Side-chain swaps in a minibinder against a plant U-box protein

The binder covers a mostly helical surface of a U-box domain-containing protein from Pentapetalae, where exposed leucines and valines lie among glutamines and basic residues. The target sequence may be just one domain of that protein. All structures and binding outcomes here are computed predictions, not experimental measurements.

Target: MLMWSHGRREREKASGFVGMGLVPLLLDIIVEGNKGICEKALGVLDVVCDSEEGKESARSDALTVPLVVKKILRVSELGTEFSVSILWKVVVGGNEGRVVEALELGAFQKLLVVLQVGCGEGTKDKVTELLKLMNAYRDKLDCFDSSMGFKFKQIKRP

Starting binder, 84 residues: MSKESVEILAKYARIIEPGAKLFYEDGRLKLEAKFNDNILIIEILDDGFRLTYYDKDSNIWFSVKLTYKEVKDMVDIYEEKLEE

The two are predicted to dock like this:
């Protein structure tokens, strides 16, 4: 006996859960959970942010950027990949205020360390795009001096 | 080249050993770090640092100027990671 409403209920659950506060709930779990729970919650939040409803819920929540930036390099290798992915979804194509907020929270420095310690190809692409985006706003912060700028090339080193 | 800049790069090199080395080239102290097929170089400038990154897999280079605070933050991030 298969429940044909089971597939429909899963779609309705995903949409309904965002409308019922799934994103704030996930953020609360991320704040309070141990590393294992936090990694799983970050993974779910990453998937939720693939939808426009989930992405907008995350963008509108004041805790998203601070928590995601904080969790970079603090949970697990996979947790870092999820955190970078969520940050990318929230700030790329979003308003510039989230980019500046991430900068003020030290995201630029954390992302440079992610490149140093290593990450998967998909995460590396997101980190590089985030660094380029954030670098454009570093000149607007009094504590930065970025006279050289950011150079991005697809060919061999000089 | 400030004493503080030299000290923070030396600290960085010790933290990420054996993946890093300090060397003196063209009158400037530099830290080189390698992980997999990427290279990260931090050199001391008169008023900060220059970070250059090369990613062999994507054949991407970038170079960015960093403040003392930004490099210190990177050291602190790395130290915090190692304590876990």

At the start, the binder's strands and second helix cover target Leu112, Val113 and Leu115, and several binder side chains gather around target Gln116. Salt bridges reach target Lys35, Arg74, Lys124 and Arg138. Each candidate carries swaps in the binder and is compared with the template, the best design so far.

1. Q: What follows from p.Asn38Leu and p.Arg50Gln in the strands, with p.Met74Ser in helix 2?

A: The candidate is far less likely to bind, by the model, and has no reliable placement. Binder Met74 lay against target Gln109, Leu112 and Val113, whereas Asn38 and Arg50 made little or no contact. Serine probably leaves that patch uncovered, though the swaps are not tested separately.

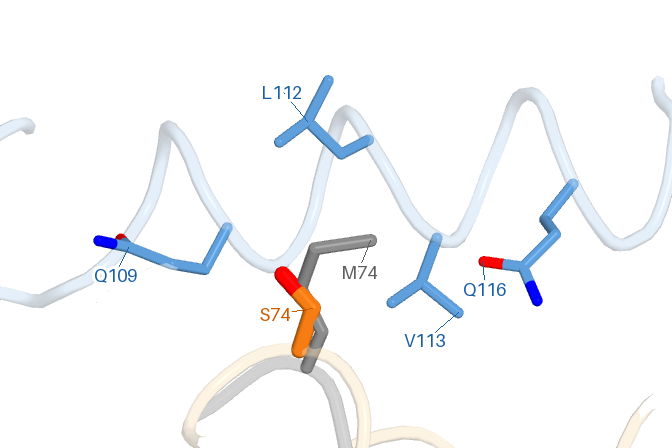
Binder swap p.Met74Ser near target Gln109, Leu112, Val113 and Gln116, with the old side chain gray, the new one orange and target residues blue. These views use one predicted model apiece and draw its polar contacts as dashes; a bond that most other predictions lack is treated as absent in the text.

2. Q: How does the starting design respond to p.Ile16Leu, p.Asn38Ile and p.Phe62Leu?

A: Computed binding goes down sharply. Binder Phe62 nestled against target Leu112, Leu115, Leu131 and Phe150, but Leu62 only grazes target Leu73. The binder docks differently, with its Leu16 on target Leu112 and its Ile38 on target Gly106, Gln109 and Lys110. Losing the broad aromatic ring is one plausible cause.

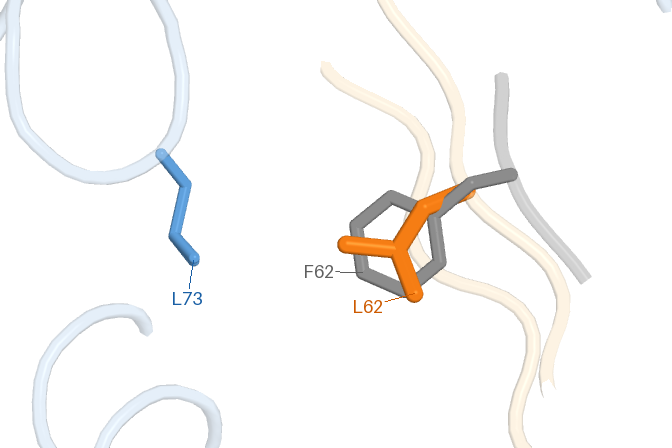
Binder swap p.Phe62Leu, shown with target Leu73.

3. Q: What does p.Leu40Tyr, in strand 3, do alone?

A: It is predicted to destabilize the complex severely, leaving no dependable binding arrangement. Binder Leu40 rested against target Gln116. This single swap suggests that a long ring ending in a hydroxyl cannot be accommodated where the compact leucine fits.

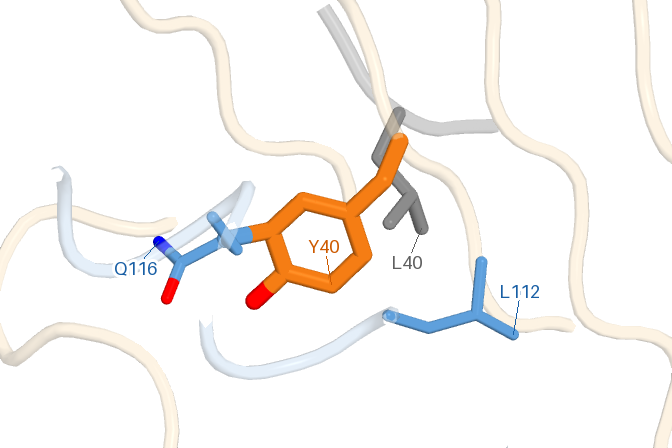
Binder swap p.Leu40Tyr near target Leu112 and Gln116.

4. Q: What is the effect of p.Arg50Phe in strand 4?

A: Computed binding is about unchanged, and the swap is not kept. Neither side chain holds a lasting contact with the target, which may be why exchanging a charge for a ring matters so little. A new contact between binder Ile60 and target Gln154 brings no evident benefit.

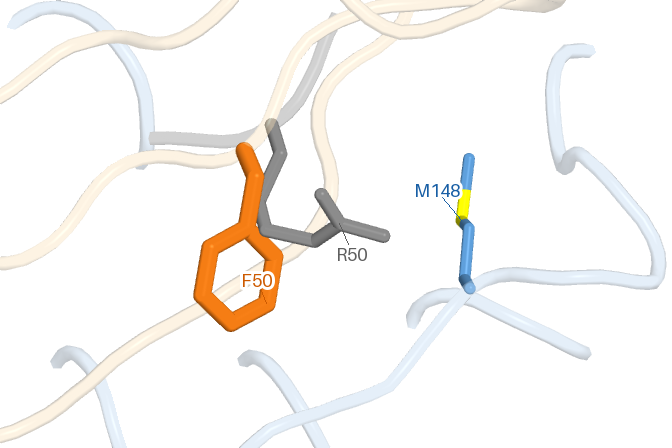
Binder swap p.Arg50Phe near target Met148.

5. Q: How does p.Ser63Arg, in strand 5, fare?

A: This candidate is predicted to bind more tightly and becomes the template. Binder Ser63 only brushed target Gly149, Phe150 and Lys151, and Arg63 finds no persistent partner. Binder Tyr12 also loses its close packing with target Gln116, while keeping the hydrogen bond. The contacts do not explain the gain.

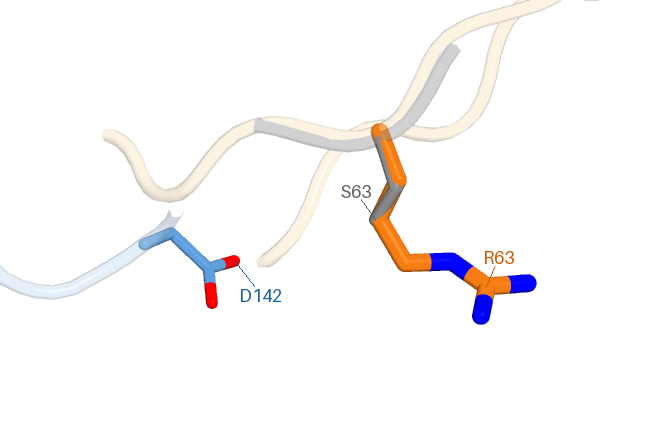
Binder swap p.Ser63Arg near target Asp142.

6. Q: With Arg63 in the binder, what comes of p.Asp73Gln in helix 2?

A: The swap is disfavored by the calculation. Old and new side chains both lie against target Gln109 and hydrogen-bond to it, and binder Leu51 and Trp61 even gain contacts. Aspartate's shorter reach or negative charge may suit this generally basic surface better, but the contacts alone give no reason.

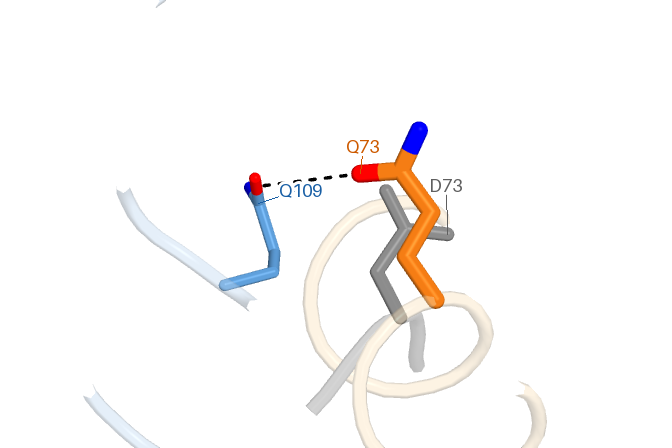
Binder swap p.Asp73Gln beside target Gln109.

7. Q: What happens with p.Phe62His in strand 5, plus p.Glu80Met and p.Glu84Tyr near the binder's end?

A: The candidate is predicted to bind much more weakly. The binder shifts, and its His62 just skims target Thr128, abandoning target Leu112, Leu115 and Leu131. Binder Met80 and Tyr84 still reach target Arg74, but the glutamates' salt bridges to target Arg74 and Lys35 are gone. Either loss could matter, and a new bridge from binder Asp57 to target Lys124 does not compensate.

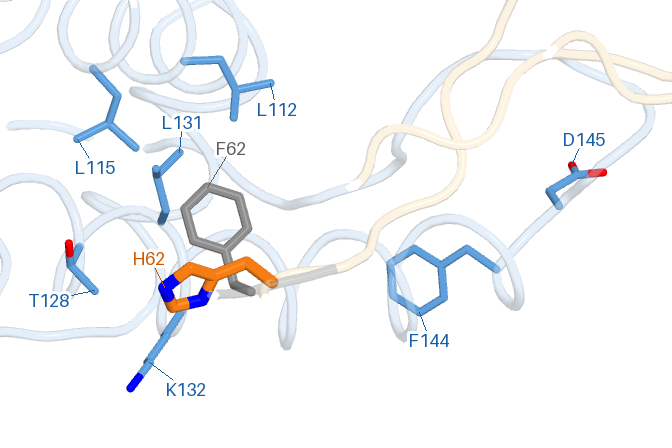
Binder swap p.Phe62His with target residues including Leu112, Leu115, Thr128 and Leu131.

8. Q: Where do p.Phe35Tyr, p.Trp61Tyr and p.Met74Asp lead?

A: They are strongly disfavored by the calculation, which finds no convincing way to dock the binder. Binder Phe35 touched target Gln116, and Trp61 was only marginally involved. Replacing binder Met74 with aspartate would bury a charge against target Leu112 and Val113. That is a likely culprit, although the tyrosines may contribute.

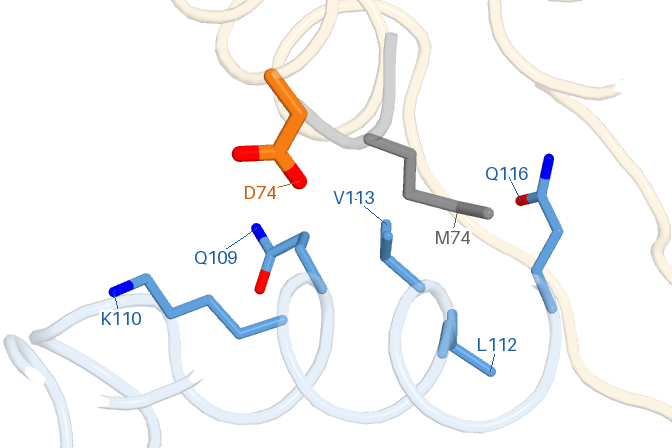
Binder swap p.Met74Asp near target Gln109, Lys110, Leu112, Val113 and Gln116.

9. Q: What results from p.Phe23His and p.Phe35Leu in the strands, with p.Tyr78Met in helix 2?

A: Predicted binding stays roughly level, so the template stands. Binder position 23 remains out of contact, and Leu35 meets target Gln116 as phenylalanine did. Binder Tyr78 spanned target Val113, Gln116 and Val117, while Met78 keeps only Val113. As the binder shifts, new contacts from its Tyr12, Tyr54 and Trp61 may offset the losses.

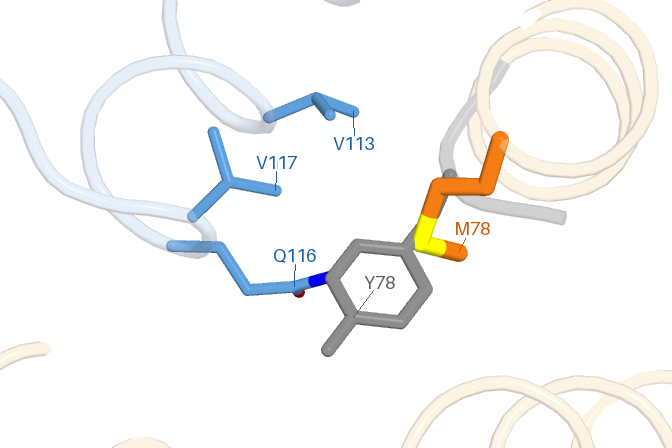
Binder swap p.Tyr78Met beside target Val113, Gln116 and Val117.

10. Q: What do the strand swaps p.Lys34Ile, p.Phe35Val and p.Trp61Lys do?

A: Computed binding goes down. Binder position 34 stays clear of the target, and Val35 retains the contact with target Gln116. Binder Lys61 gains a salt bridge to target Asp125 and touches Thr128. However, the binder moves, breaking its Tyr12 hydrogen bond to target Gln116 and its Asp55 bridge to target Lys124. The new ion pair may cost more than it supplies.

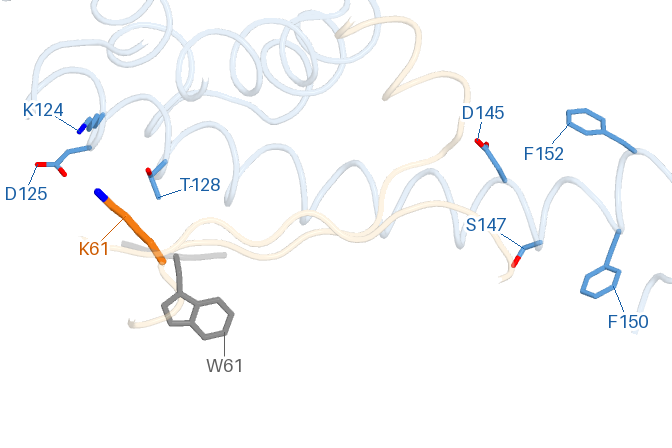
Binder swap p.Trp61Lys with target residues including Lys124, Asp125 and Thr128.

11. Q: And p.Phe35Val combined with p.Asn36Gln in a loop and p.Lys81Tyr in helix 2?

A: The set is predicted to stabilize the complex, and all three swaps pass into the new template. Where the previous template's Lys81 reached only target Leu73, Tyr81 also covers target Val117, plausibly because a flat ring suits these nonpolar groups. Binder Val35 still meets target Gln116, and Gln36 has no regular partner. Binder Ile16 now touches target Gln116, binder Leu51 touches target Leu112, and binder Glu80 forms a backbone hydrogen bond with target Arg74. No swap can be credited alone.

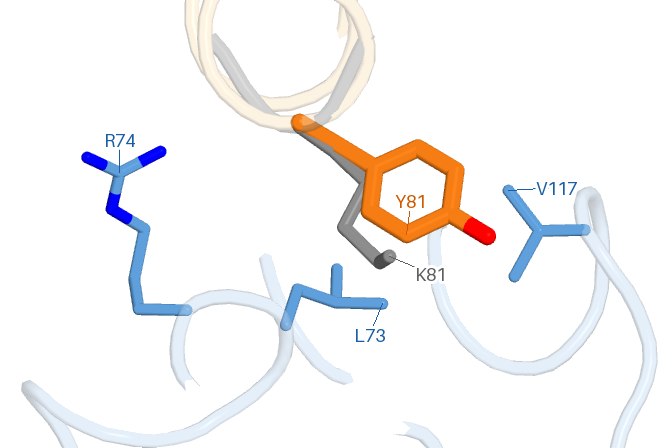
Binder swap p.Lys81Tyr beside target Leu73, Arg74 and Val117.

12. Q: How does this template take the strand swaps p.Tyr53Gln, p.Ile60Val and p.Leu66Ala?

A: It becomes less likely to bind, by the model. Binder Gln53 loses tyrosine's contact with target Leu115, Ala66 loses leucine's contact with target Leu112, and position 60 makes none either way. The binder slides, and its Phe62 leaves target Leu131. Thinner cover over the target's leucines probably outweighs binder Gln36's new contacts with target Val117 and Gly118.

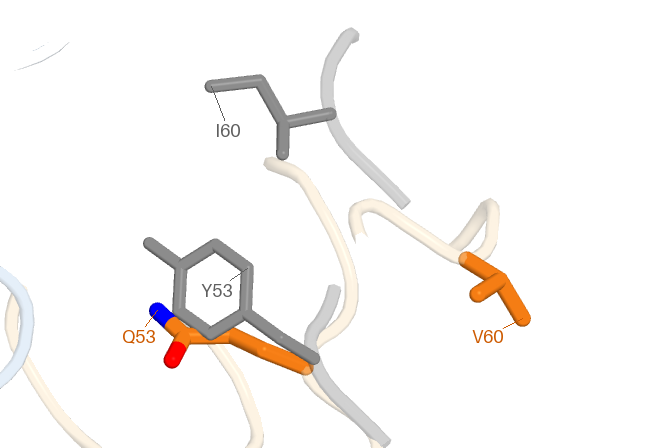
Binder swaps p.Ile60Val and p.Tyr53Gln, with no target residue near enough to draw.

13. Q: What about p.Lys3Glu and p.Glu80Leu in the helices, with p.Tyr53Trp in strand 4?

A: Weaker binding is predicted. Binder position 3 stays off the interface, and Leu80 touches target Arg74 without the earlier hydrogen bond. Binder Trp53 keeps hold of target Leu115, but in the shifted complex binder Phe62 loses that residue as Trp61 gains it. The larger ring may disturb its neighbors, though its effect is not isolated.

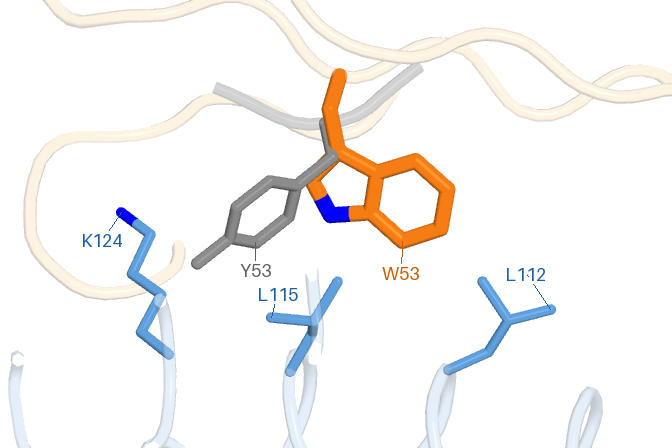
Binder swap p.Tyr53Trp near target Leu112, Leu115 and Lys124.

14. Q: What is the outcome of p.Glu4Tyr and p.Ile16Thr in helix 1, with p.Leu40Asn?

A: Computed binding falls steeply. Binder position 4 has no target partner before or after. Binder Asn40 stays against target Gln116 and adds a hydrogen bond, but Thr16 loses isoleucine's contact there, and the binder shifts. Together with p.Leu40Tyr, this suggests that Gln116 is better flanked by compact nonpolar side chains.

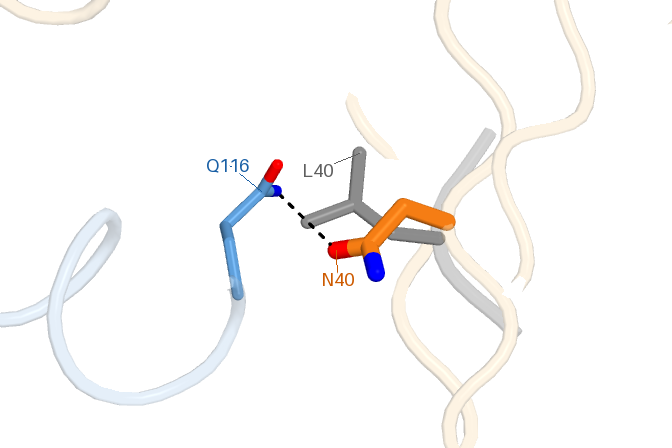
Binder swap p.Leu40Asn beside target Gln116.

15. Q: How do the helix swaps p.Glu4Ala, p.Glu70Asp and p.Met74Phe turn out?

A: They are predicted to destabilize the complex greatly. Binder Ala4 makes no contact, while Asp70 keeps the salt bridge to target Arg138 and hydrogen-bonds to target Gln109. Binder Phe74 still covers target Leu112 and Val113 but trades Gln109 for Gln116. The binder moves, pulling its Ile16 and Leu40 off target Gln116 and breaking its Asp73 hydrogen bond to target Gln109. A rigid ring may fit less well than flexible methionine, though the shorter acid could share the blame.

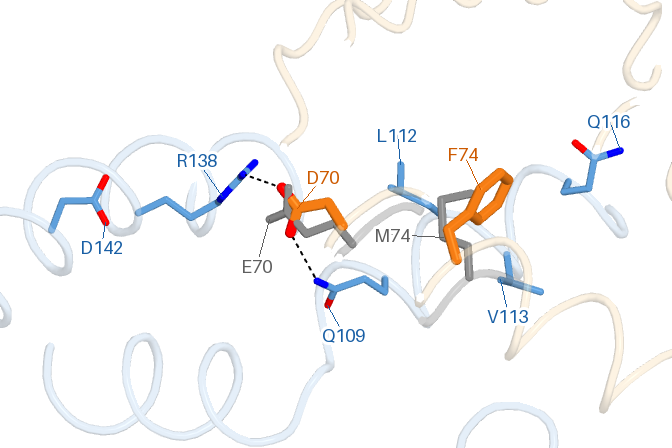
Binder swaps p.Met74Phe and p.Glu70Asp with target residues including Gln109, Leu112, Val113, Gln116 and Arg138.

16. Q: What do p.Lys3Gln and p.Tyr12Ser in helix 1 do alongside p.Asp47Tyr in a loop?

A: The candidate is much less likely to bind, by the model. Binder positions 3 and 47 remain away from the target. Binder Tyr12 hydrogen-bonded to target Gln116, which serine appears too short to reach. Contacts made by binder Ile16, Leu51 and Glu80 also lapse, so the ring may have supported the wider interface.

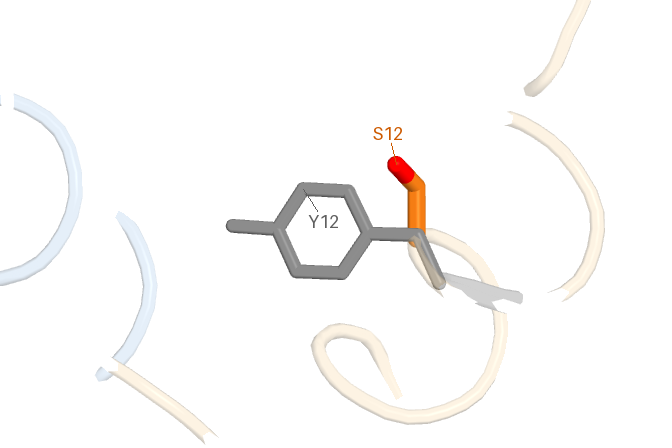
Binder swap p.Tyr12Ser, with no target residue near enough to draw.

The best design is candidate 11, carrying p.Phe35Val, p.Asn36Gln, p.Ser63Arg and p.Lys81Tyr. It is predicted to bind far more tightly than the start, and its interface is modelled with confidence.

Final binder: MSKESVEILAKYARIIEPGAKLFYEDGRLKLEAKVQDNILIIEILDDGFRLTYYDKDSNIWFRVKLTYKEVKDMVDIYEEYLEE

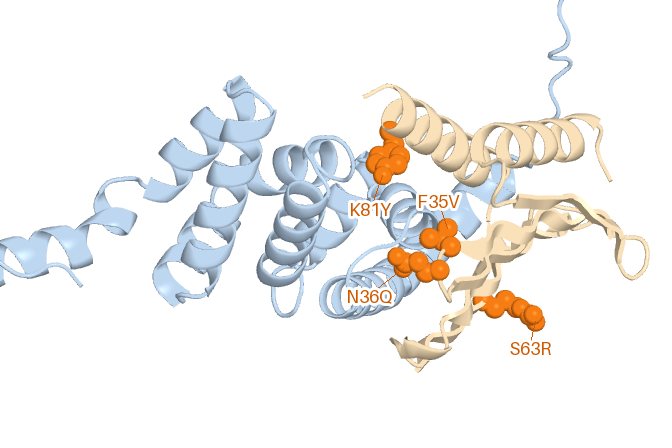
The whole final complex, with the target pale blue, the binder pale orange and side chains that differ from the start as orange spheres.

What does this target want? The predictions favor close nonpolar cover of target Leu112, Val113, Leu115 and Leu131, supplied by the binder's flexible Met74, aromatic Phe62 and Tyr53, and aliphatic Leu51 and Leu66. Around target Gln116, they favor a hydrogen bond from binder Tyr12, with compact nonpolar residues at binder positions 16, 35 and 40. Binder Tyr78 and Tyr81 extend the cover to target Val117 and Leu73, though methionine at 78 appears tolerable.

At the rim, the favored design has acids: binder Asp55, Glu70, Asp73, Glu80 and Glu84 meet target Lys124, Arg138, Gln109, Arg74 and Lys35, respectively. Binder Arg63 is favored for reasons the contacts do not reveal.

The predictions argue most directly against tyrosine at binder position 40 and glutamine at 73. Combined swaps also warn, less certainly, against replacing binder Met74 or Phe62, shrinking Tyr12 or Leu66, and adding a polar contact at the expense of the existing fit.